Substitutions in a nanobody against a bacterial S4 domain protein

The starting design is a 116-residue nanobody that sets all three CDR loops against a bacterial RNA-binding S4 domain-containing protein. The structures and binding effects described here are inferred by computation, not observed in experiments.

Target sequence: MTMQFEVRGEYIQLDQLLKASGLVGSGGEAHALVEQGGVAVDGVCETRKRAKLRPGQRVRLGGEEVVLVAAGAQGR

Starting nanobody: EVQLVESGGGLVQPGRSLTLSCAASGFTVLAYTMGWYRQAPGKQRELVAAIEFKKIEYADSVKGRFTISRDNAKNSIYLQMNSLRPEDTALYYCAAKARFRPEEYWGQGTQVTVSS

The predicted pose of the binder on its target:
């Protein structure tokens, strides 16, 4: 399943993304999942729980995918 | 220390149900590909069911009869086995496999015997 997530500033931290997207139920779950190697960013395992993610990046975990997009990306 | 402890095996009649449990310690089951495998005498070990986050996979021979689940609070996975058949007789193993590393852990197994 793929969802889009709007990044309001220049970036969002990975743990904040997982919580805000509803993929995990708590910050503790986000930290354990990331630190123990359950998450990939752009096809590469990411273990830094506060890794900065920017529009255009893709986050994957167990059949779920989040595509980061810029706020107002369709506004012309 | 990593441990995987299976329980719930036993002798049951064909058509009955059985629930296997696997309690994990030393890691979080949410971050690993967790699975149930089985090995009958003289046969190779085969995957029965796997769960990785929300992604679930079953062997064709058990689809519709077996259900894998995960309880993050208990750091455990389960295998609900319904409509058991004699060919389901095997030693059932719980396993944890890292997604992006060659790390894996195995339990010692729990015997399931389905016989009249």
């Amino acid at each position: 399943m793929t969802m889009q997530f709007e990044v309001r500033g220049e970036y969002i931290q990975l743990d904040q993304l997982l919580k805000a997207s509803g993929l995990v139920g708590s910050g503790g779950e986000a930290h354990a999942l990331v630190e123990q190697g359950g998450v990939a960013v752009d096809g590469v395992c990411e273990t830094r729980k506060r890794a900065k993610l920017r529009p255009g990046q893709r986050v994957r975990l167990g059949g779920e995918e989040v595509v980061l997009v810029a706020a107002g990306a369709q506004g012309r | 220390e990593v441990q995987l402890v299976e329980s719930g095996g036993g002798l049951v009649q064909p058509g009955r149900s059985l629930t296997l449990s696997c309690a994990a310690s030393g890691f979080t089951v949410l971050a690993y590909t967790m699975g149930w495998y089985r090995q009958a005498p003289g046969k190779q070990r085969e995957l029965v069911a796997a769960i990785e986050f929300k992604k679930i996979e079953y062997a064709d021979s058990v689809k519709g009869r077996f259900t894998i689940s995960r309880d993050n609070a208990k750091n455990s996975i389960y295998l609900q086995m319904n409509s058991l058949r004699p060919e389901d007789t095997a030693l059932y193993y719980c396993a944890a496999k890292a997604r992006f590393r060659p790390e894996e852990y195995w339990g010692q197994g729990t015997q399931v015997t389905v016989s009249s």

Numbering runs sequentially along each chain, with no antibody scheme. In CDR1, Thr28, Leu30 and Ala31 lie along the target's helical residues Glu29, Ala32, Leu33 and Gln36. In CDR2, Glu52 rests on target Gly62, and Phe53 meets target Leu23, Leu61, Gly62 and Glu64. In CDR3, Arg99 hydrogen-bonds to the backbone of target Gly38, while Phe100 covers target Val39, Ala40 and Cys45. This design is our first running best.

With F27H/K54S, the binder likely ranks far below the running best. Binder Phe27 and Lys54 only graze target Gln36 and Glu64, respectively, yet the mutant cannot be placed reliably. Such light contacts do not explain the loss; Phe27 may help shape CDR1.

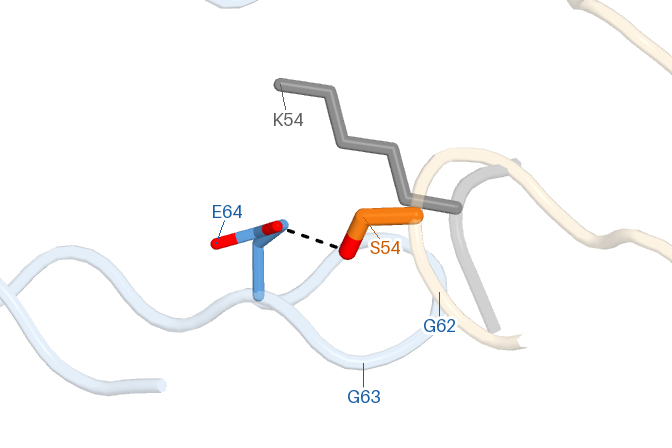
K54S near target Gly62, Gly63 and Glu64, with the old side chain gray, the new one orange and target residues blue. Each close-up shows one of several predicted models, with close polar atoms joined by dashes; the description keeps to bonds found in a majority of the models.

For A31K/R99T, predicted binding deteriorates sharply, and no dependable binding mode emerges. Binder Ala31 sits against target Leu33 and Gln36, where lysine may not fit, and threonine probably cannot reproduce arginine's bond to target Gly38. Either could be responsible.

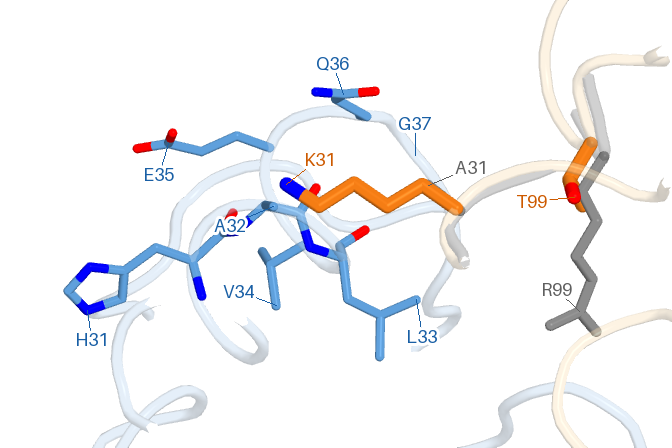
A31K/R99T overlaid on the earlier pose, beside target Leu33, Gln36 and Gly37.

A31M/F53S is expected to weaken the complex greatly. Methionine adds bulk against the target helix, while serine removes the ring that meets target Leu23 and Leu61. The mutant's position becomes uncertain, plausibly through crowding at one site and lost hydrophobic contact at the other.

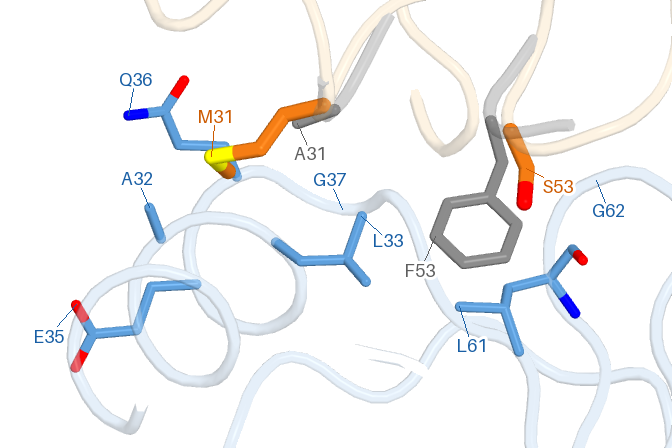
A31M/F53S overlaid on the earlier pose, with target Leu33, Gln36 and Leu61.

In silico, A31D/K55V should lower affinity substantially, and it yields no convincing complex. Binder Lys55 only brushes target Gly62 and Gly63, so suspicion falls more on the aspartate, which would put a charge where alanine's methyl meets target Leu33.

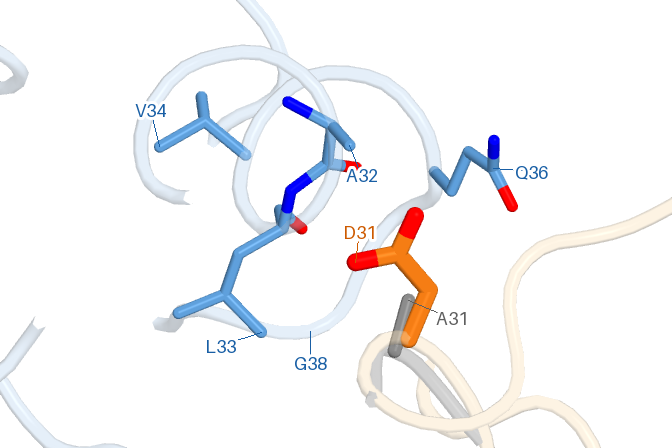
A31D overlaid on the earlier pose, near target Ala32, Leu33 and Gln36.

Once R99I/R101I is introduced, the nanobody is predicted to bind more tightly. Binder Ile99 trades arginine's hydrogen bond for direct packing against target Gly38, while position 101 gives up its faint contact with target Gln36 and Gly37. Glycine leaves the backbone accessible, which may suit a nonpolar neighbor, though neither substitution is isolated. Both are carried forward.

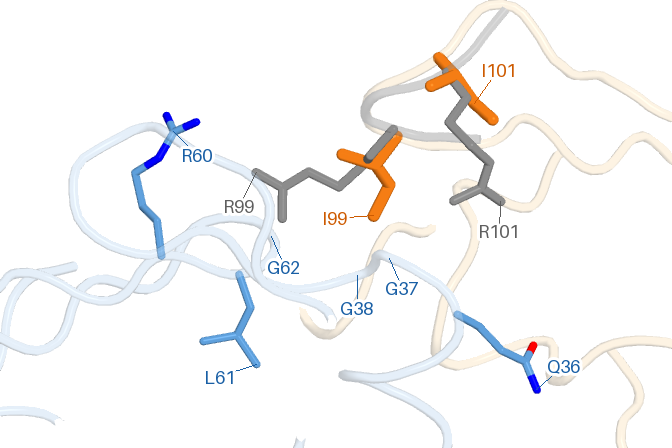
R99I/R101I beside target Gln36, Gly37 and Gly38.

When T28L/A31Q/I99Y is applied, binding should weaken severely. All three side chains grow at existing contacts: binder Thr28 at target Ala32 and Gln36, Ala31 on the same helix, and Ile99 at target Gly38. The mutant finds no clear seat, perhaps for lack of room.

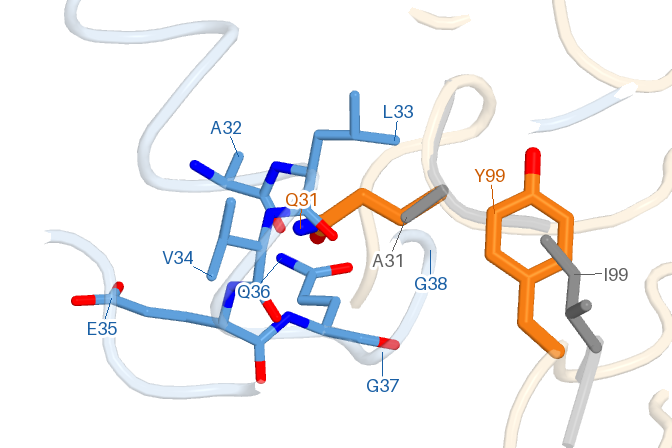
A31Q/I99Y overlaid on the earlier pose, with target Leu33, Gln36 and Gly38.

With K54R, the binder likely ranks above the running best. Lysine only skims target Gly22, Leu23 and Glu64, whereas arginine hydrogen-bonds to the Gly22 backbone and lies against the other two. Its longer reach and flat, donor-rich guanidinium group probably suit this loop's carbonyls. Arg54 is kept.

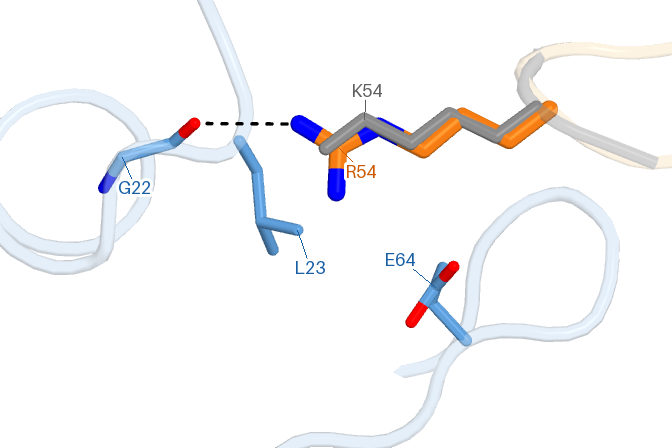
K54R with target Gly22, Leu23 and Glu64.

For K55R/A98G/F100Y, computed binding improves. Binder Tyr100 keeps phenylalanine's contacts, adds target Gly38 and forms a backbone-to-backbone hydrogen bond with target Gly37. That bond does not use the new hydroxyl, so it may reflect a shifted loop, perhaps helped by the flexible Gly98. Neither Gly98 nor Arg55 holds a lasting target contact. Elsewhere, binder Thr28 swaps packing for another hydrogen bond to target Gln36, and Arg54 leaves target Glu64 and gains a bond to the target's Leu23 backbone. The credit cannot be divided, and all three substitutions join the running best.

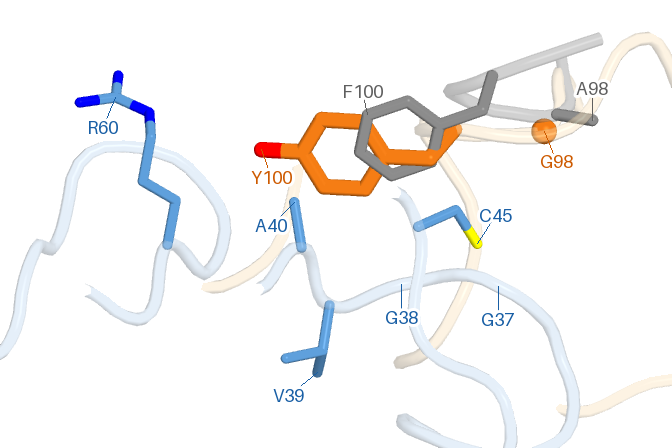
A98G/F100Y near target Gly37, Gly38, Val39, Ala40 and Cys45.

Y32W/R54K is expected to leave the complex about as strong as before. Binder Trp32 hydrogen-bonds to target Gln36, which tyrosine only brushes, but Lys54 forfeits the bonds to target Gly22 and Leu23. Gain and loss plausibly cancel, and the mutant is not kept.

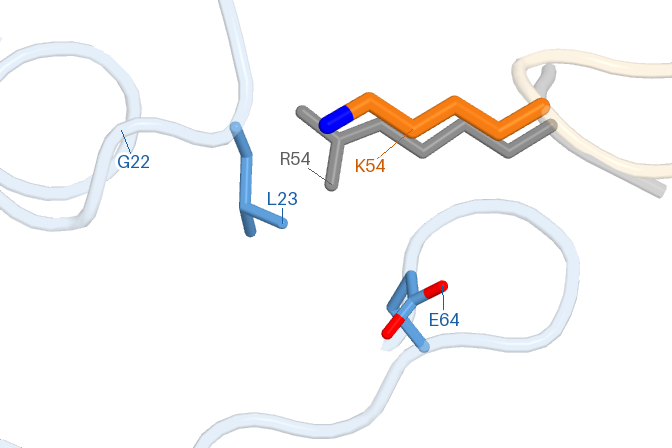
R54K with target Gly22, Leu23 and Glu64.

In silico, L30F/A31V should lower affinity markedly. Binder Leu30 and Ala31 contact target Glu29, Leu33 and Gln36, and enlarging both leaves the binding mode unresolved. Even valine may be too much at position 31, although the phenylalanine could contribute.

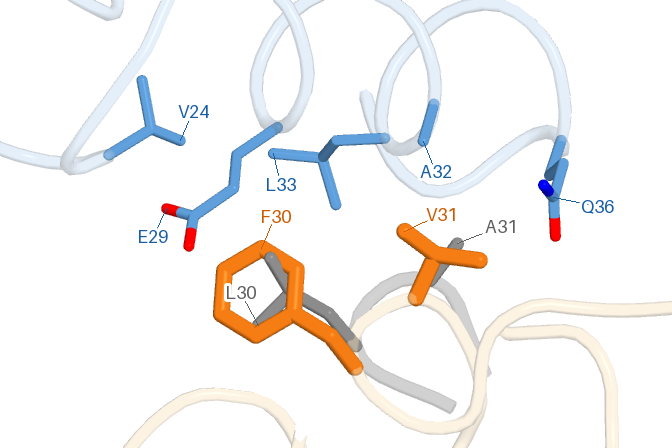
L30F/A31V beside target Glu29, Leu33 and Gln36.

Once T28V/A31R/F53L is introduced, the modelled binder becomes far weaker, with no trustworthy placement. Valine lacks the hydroxyl that threonine can offer target Gln36, arginine probably crowds the helix, and leucine offers less surface to target Leu23, Leu33 and Leu61, all of which binder Phe53 reaches in the running best.

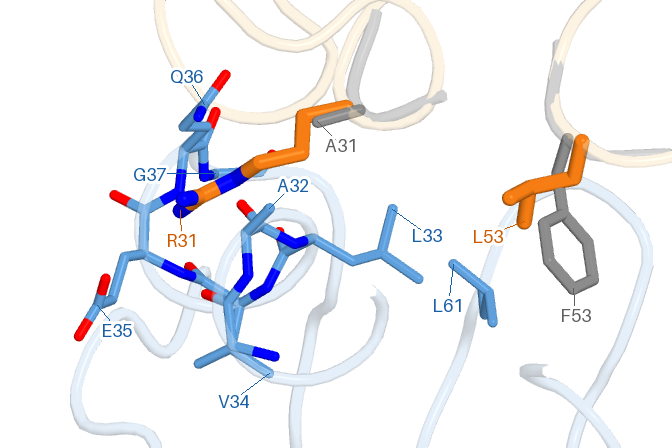
A31R/F53L overlaid on the earlier pose, with target Leu33, Gln36 and Leu61.

When T28S/Y32N/F53Y is applied, binding should weaken greatly. This mutant also fails to settle convincingly, despite retaining Ala31. The binder loses a methyl near target Ala32 and a ring near target Gln36, and brings a hydroxyl toward the target's leucines. Any of these could be costly.

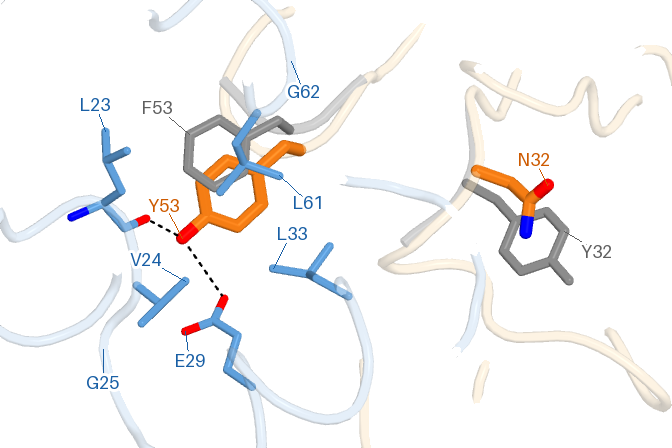
Y32N/F53Y with target Leu23, Leu33 and Leu61.

With I99K, the binder likely ranks far below the running best. Lysine loses isoleucine's contact with target Gly38, and neighboring binder Tyr100 loses both its hydrogen bond and its packing at target Gly37. Ile99 thus seems to help seat this stretch of CDR3.

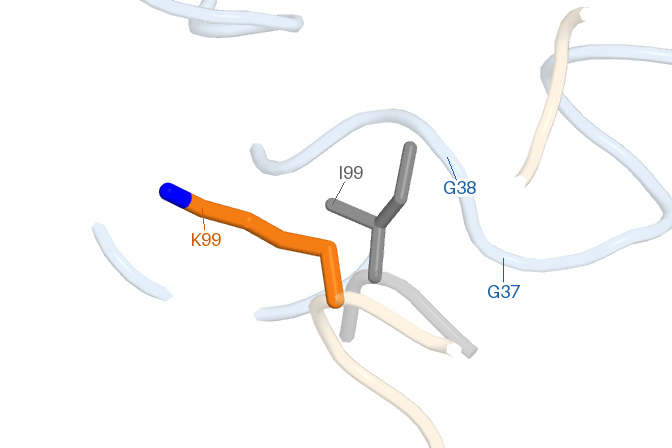
I99K beside target Gly37 and Gly38.

For F53R, predicted binding deteriorates steeply. Binder Arg53 gains a salt bridge to target Glu64 and a bond to the target's Leu23 backbone, and still meets target Leu61, but leaves Leu33. The binder also loses contacts from Thr28 and Ala31 to target Gln36, and from Arg54 to target Gly22. New polar bonds apparently cannot replace an aromatic ring among leucines.

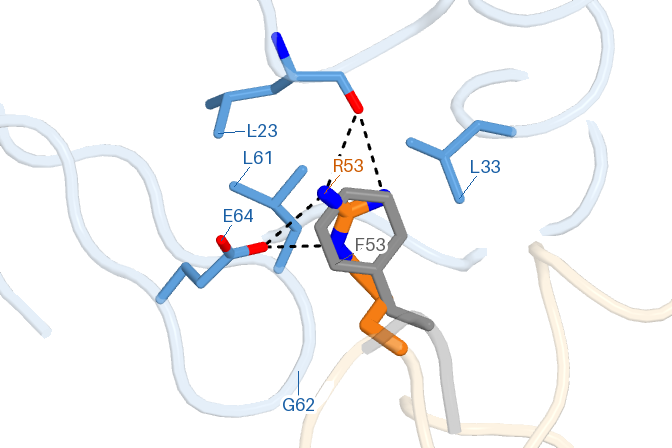
F53R with target Leu23, Leu33, Leu61 and Glu64.

L30F/F53R/Y100F is expected to weaken the complex, though less drastically than F53R alone. Binder Arg53 and Arg54 both form salt bridges to target Glu64, and Arg54 lets go of target Leu23. Binder Phe30 adds target Leu33, Phe100 adds target Arg60, and Tyr32 and Ile101 settle against target Gln36 and Gly37, which together may compensate in part. Phe100 retains the backbone bond to target Gly37, so that bond needs no tyrosine. Phe30 is accommodated here, pointing toward valine as the trouble in L30F/A31V.

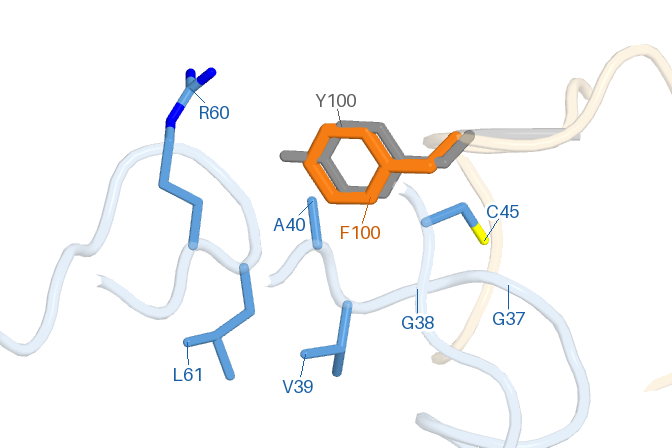
Y100F near target Gly37, Val39, Cys45 and Arg60.

In silico, Y32T should lower affinity considerably. Binder Tyr32 has only a glancing contact with target Gln36, and threonine makes no steady one. Yet binder Thr28 loses a hydrogen bond to that glutamine, and Arg54 loses one to target Leu23, suggesting that the ring supports the surrounding loops.

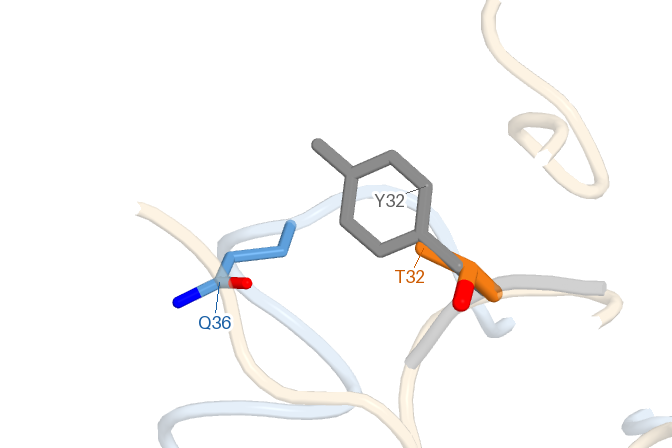
Y32T beside target Gln36.

Once E52Y/I101P is introduced, the nanobody is predicted to bind far more weakly. Binder Tyr52 abandons target Gly62 and merely skims target Leu33, Gly38 and Leu61, while Pro101 keeps only a faint touch on target Gln36. Binder Thr28, Phe53 and Arg54 also lose contacts. The bulky ring or proline's backbone constraint could be shifting the whole interface.

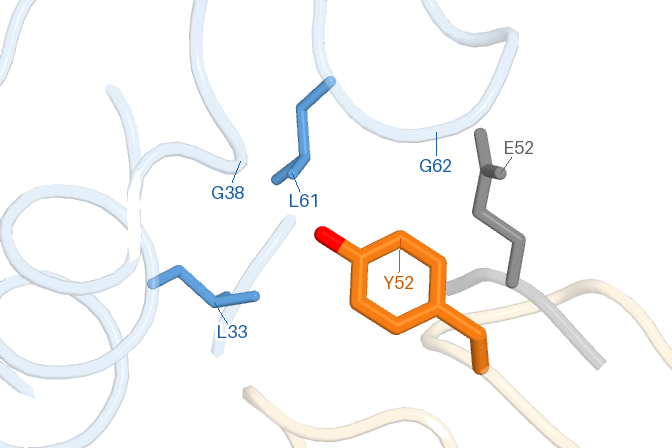
E52Y with target Leu33, Gly38, Leu61 and Gly62.

When Y100A is applied, binding should weaken sharply. Binder Tyr100 spans target Gly37 through Ala40 and Cys45, whereas alanine retains only Cys45. The backbone bond goes too, so the ring probably both covers this surface and holds the main chain in place.

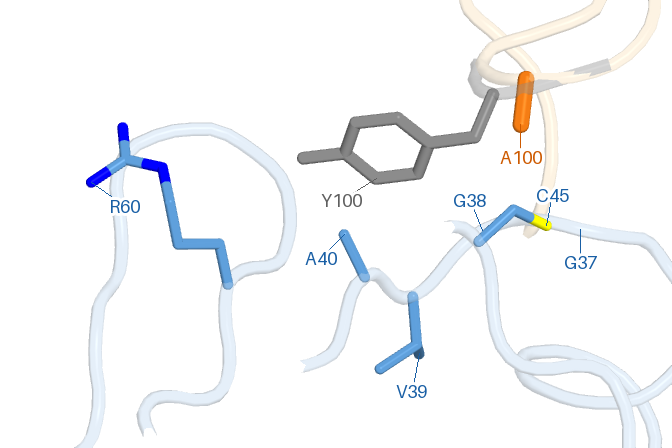
Y100A near target Gly37, Val39, Ala40 and Cys45.

The best design overall carries K54R/K55R/A98G/R99I/F100Y/R101I. It is predicted to bind far better than the start, and its interface is modelled with confidence.

Final nanobody: EVQLVESGGGLVQPGRSLTLSCAASGFTVLAYTMGWYRQAPGKQRELVAAIEFRRIEYADSVKGRFTISRDNAKNSIYLQMNSLRPEDTALYYCAAKGIYIPEEYWGQGTQVTVSS

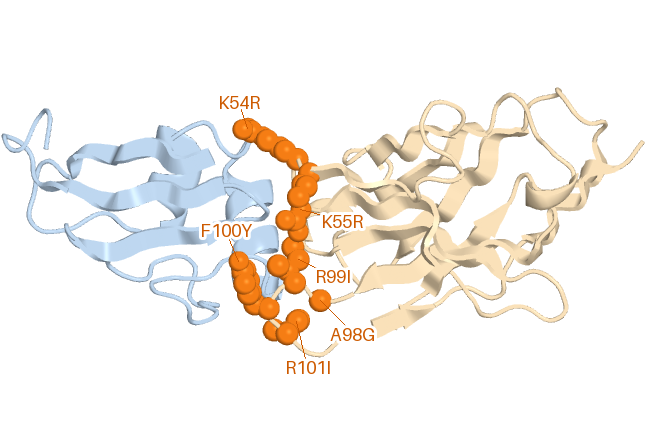
The final complex, with the target pale blue, the binder pale orange and side chains that differ from the start as orange spheres.

The predictions favor a binder with two aromatic anchors: Phe53 against target Leu23, Leu33 and Leu61, and a ring at position 100 over target Gly37 through Ala40 and Cys45, where tyrosine and phenylalanine make similar contacts. Around these, they favor Arg54 bonding to the backbone of target Gly22 and Leu23, and nonpolar Ile99 against target Gly38. The target helix appears best served by binder Thr28 bonding to its Gln36, a small Ala31 and an aromatic residue at 32.

They disfavor arginine at binder position 53 despite its salt bridge, lysine at 99, small residues at 32 or 100, and the pairing of Tyr52 with Pro101. Larger side chains at 31 also look best avoided: none is tested alone, but every mutant carrying one is predicted to bind far worse.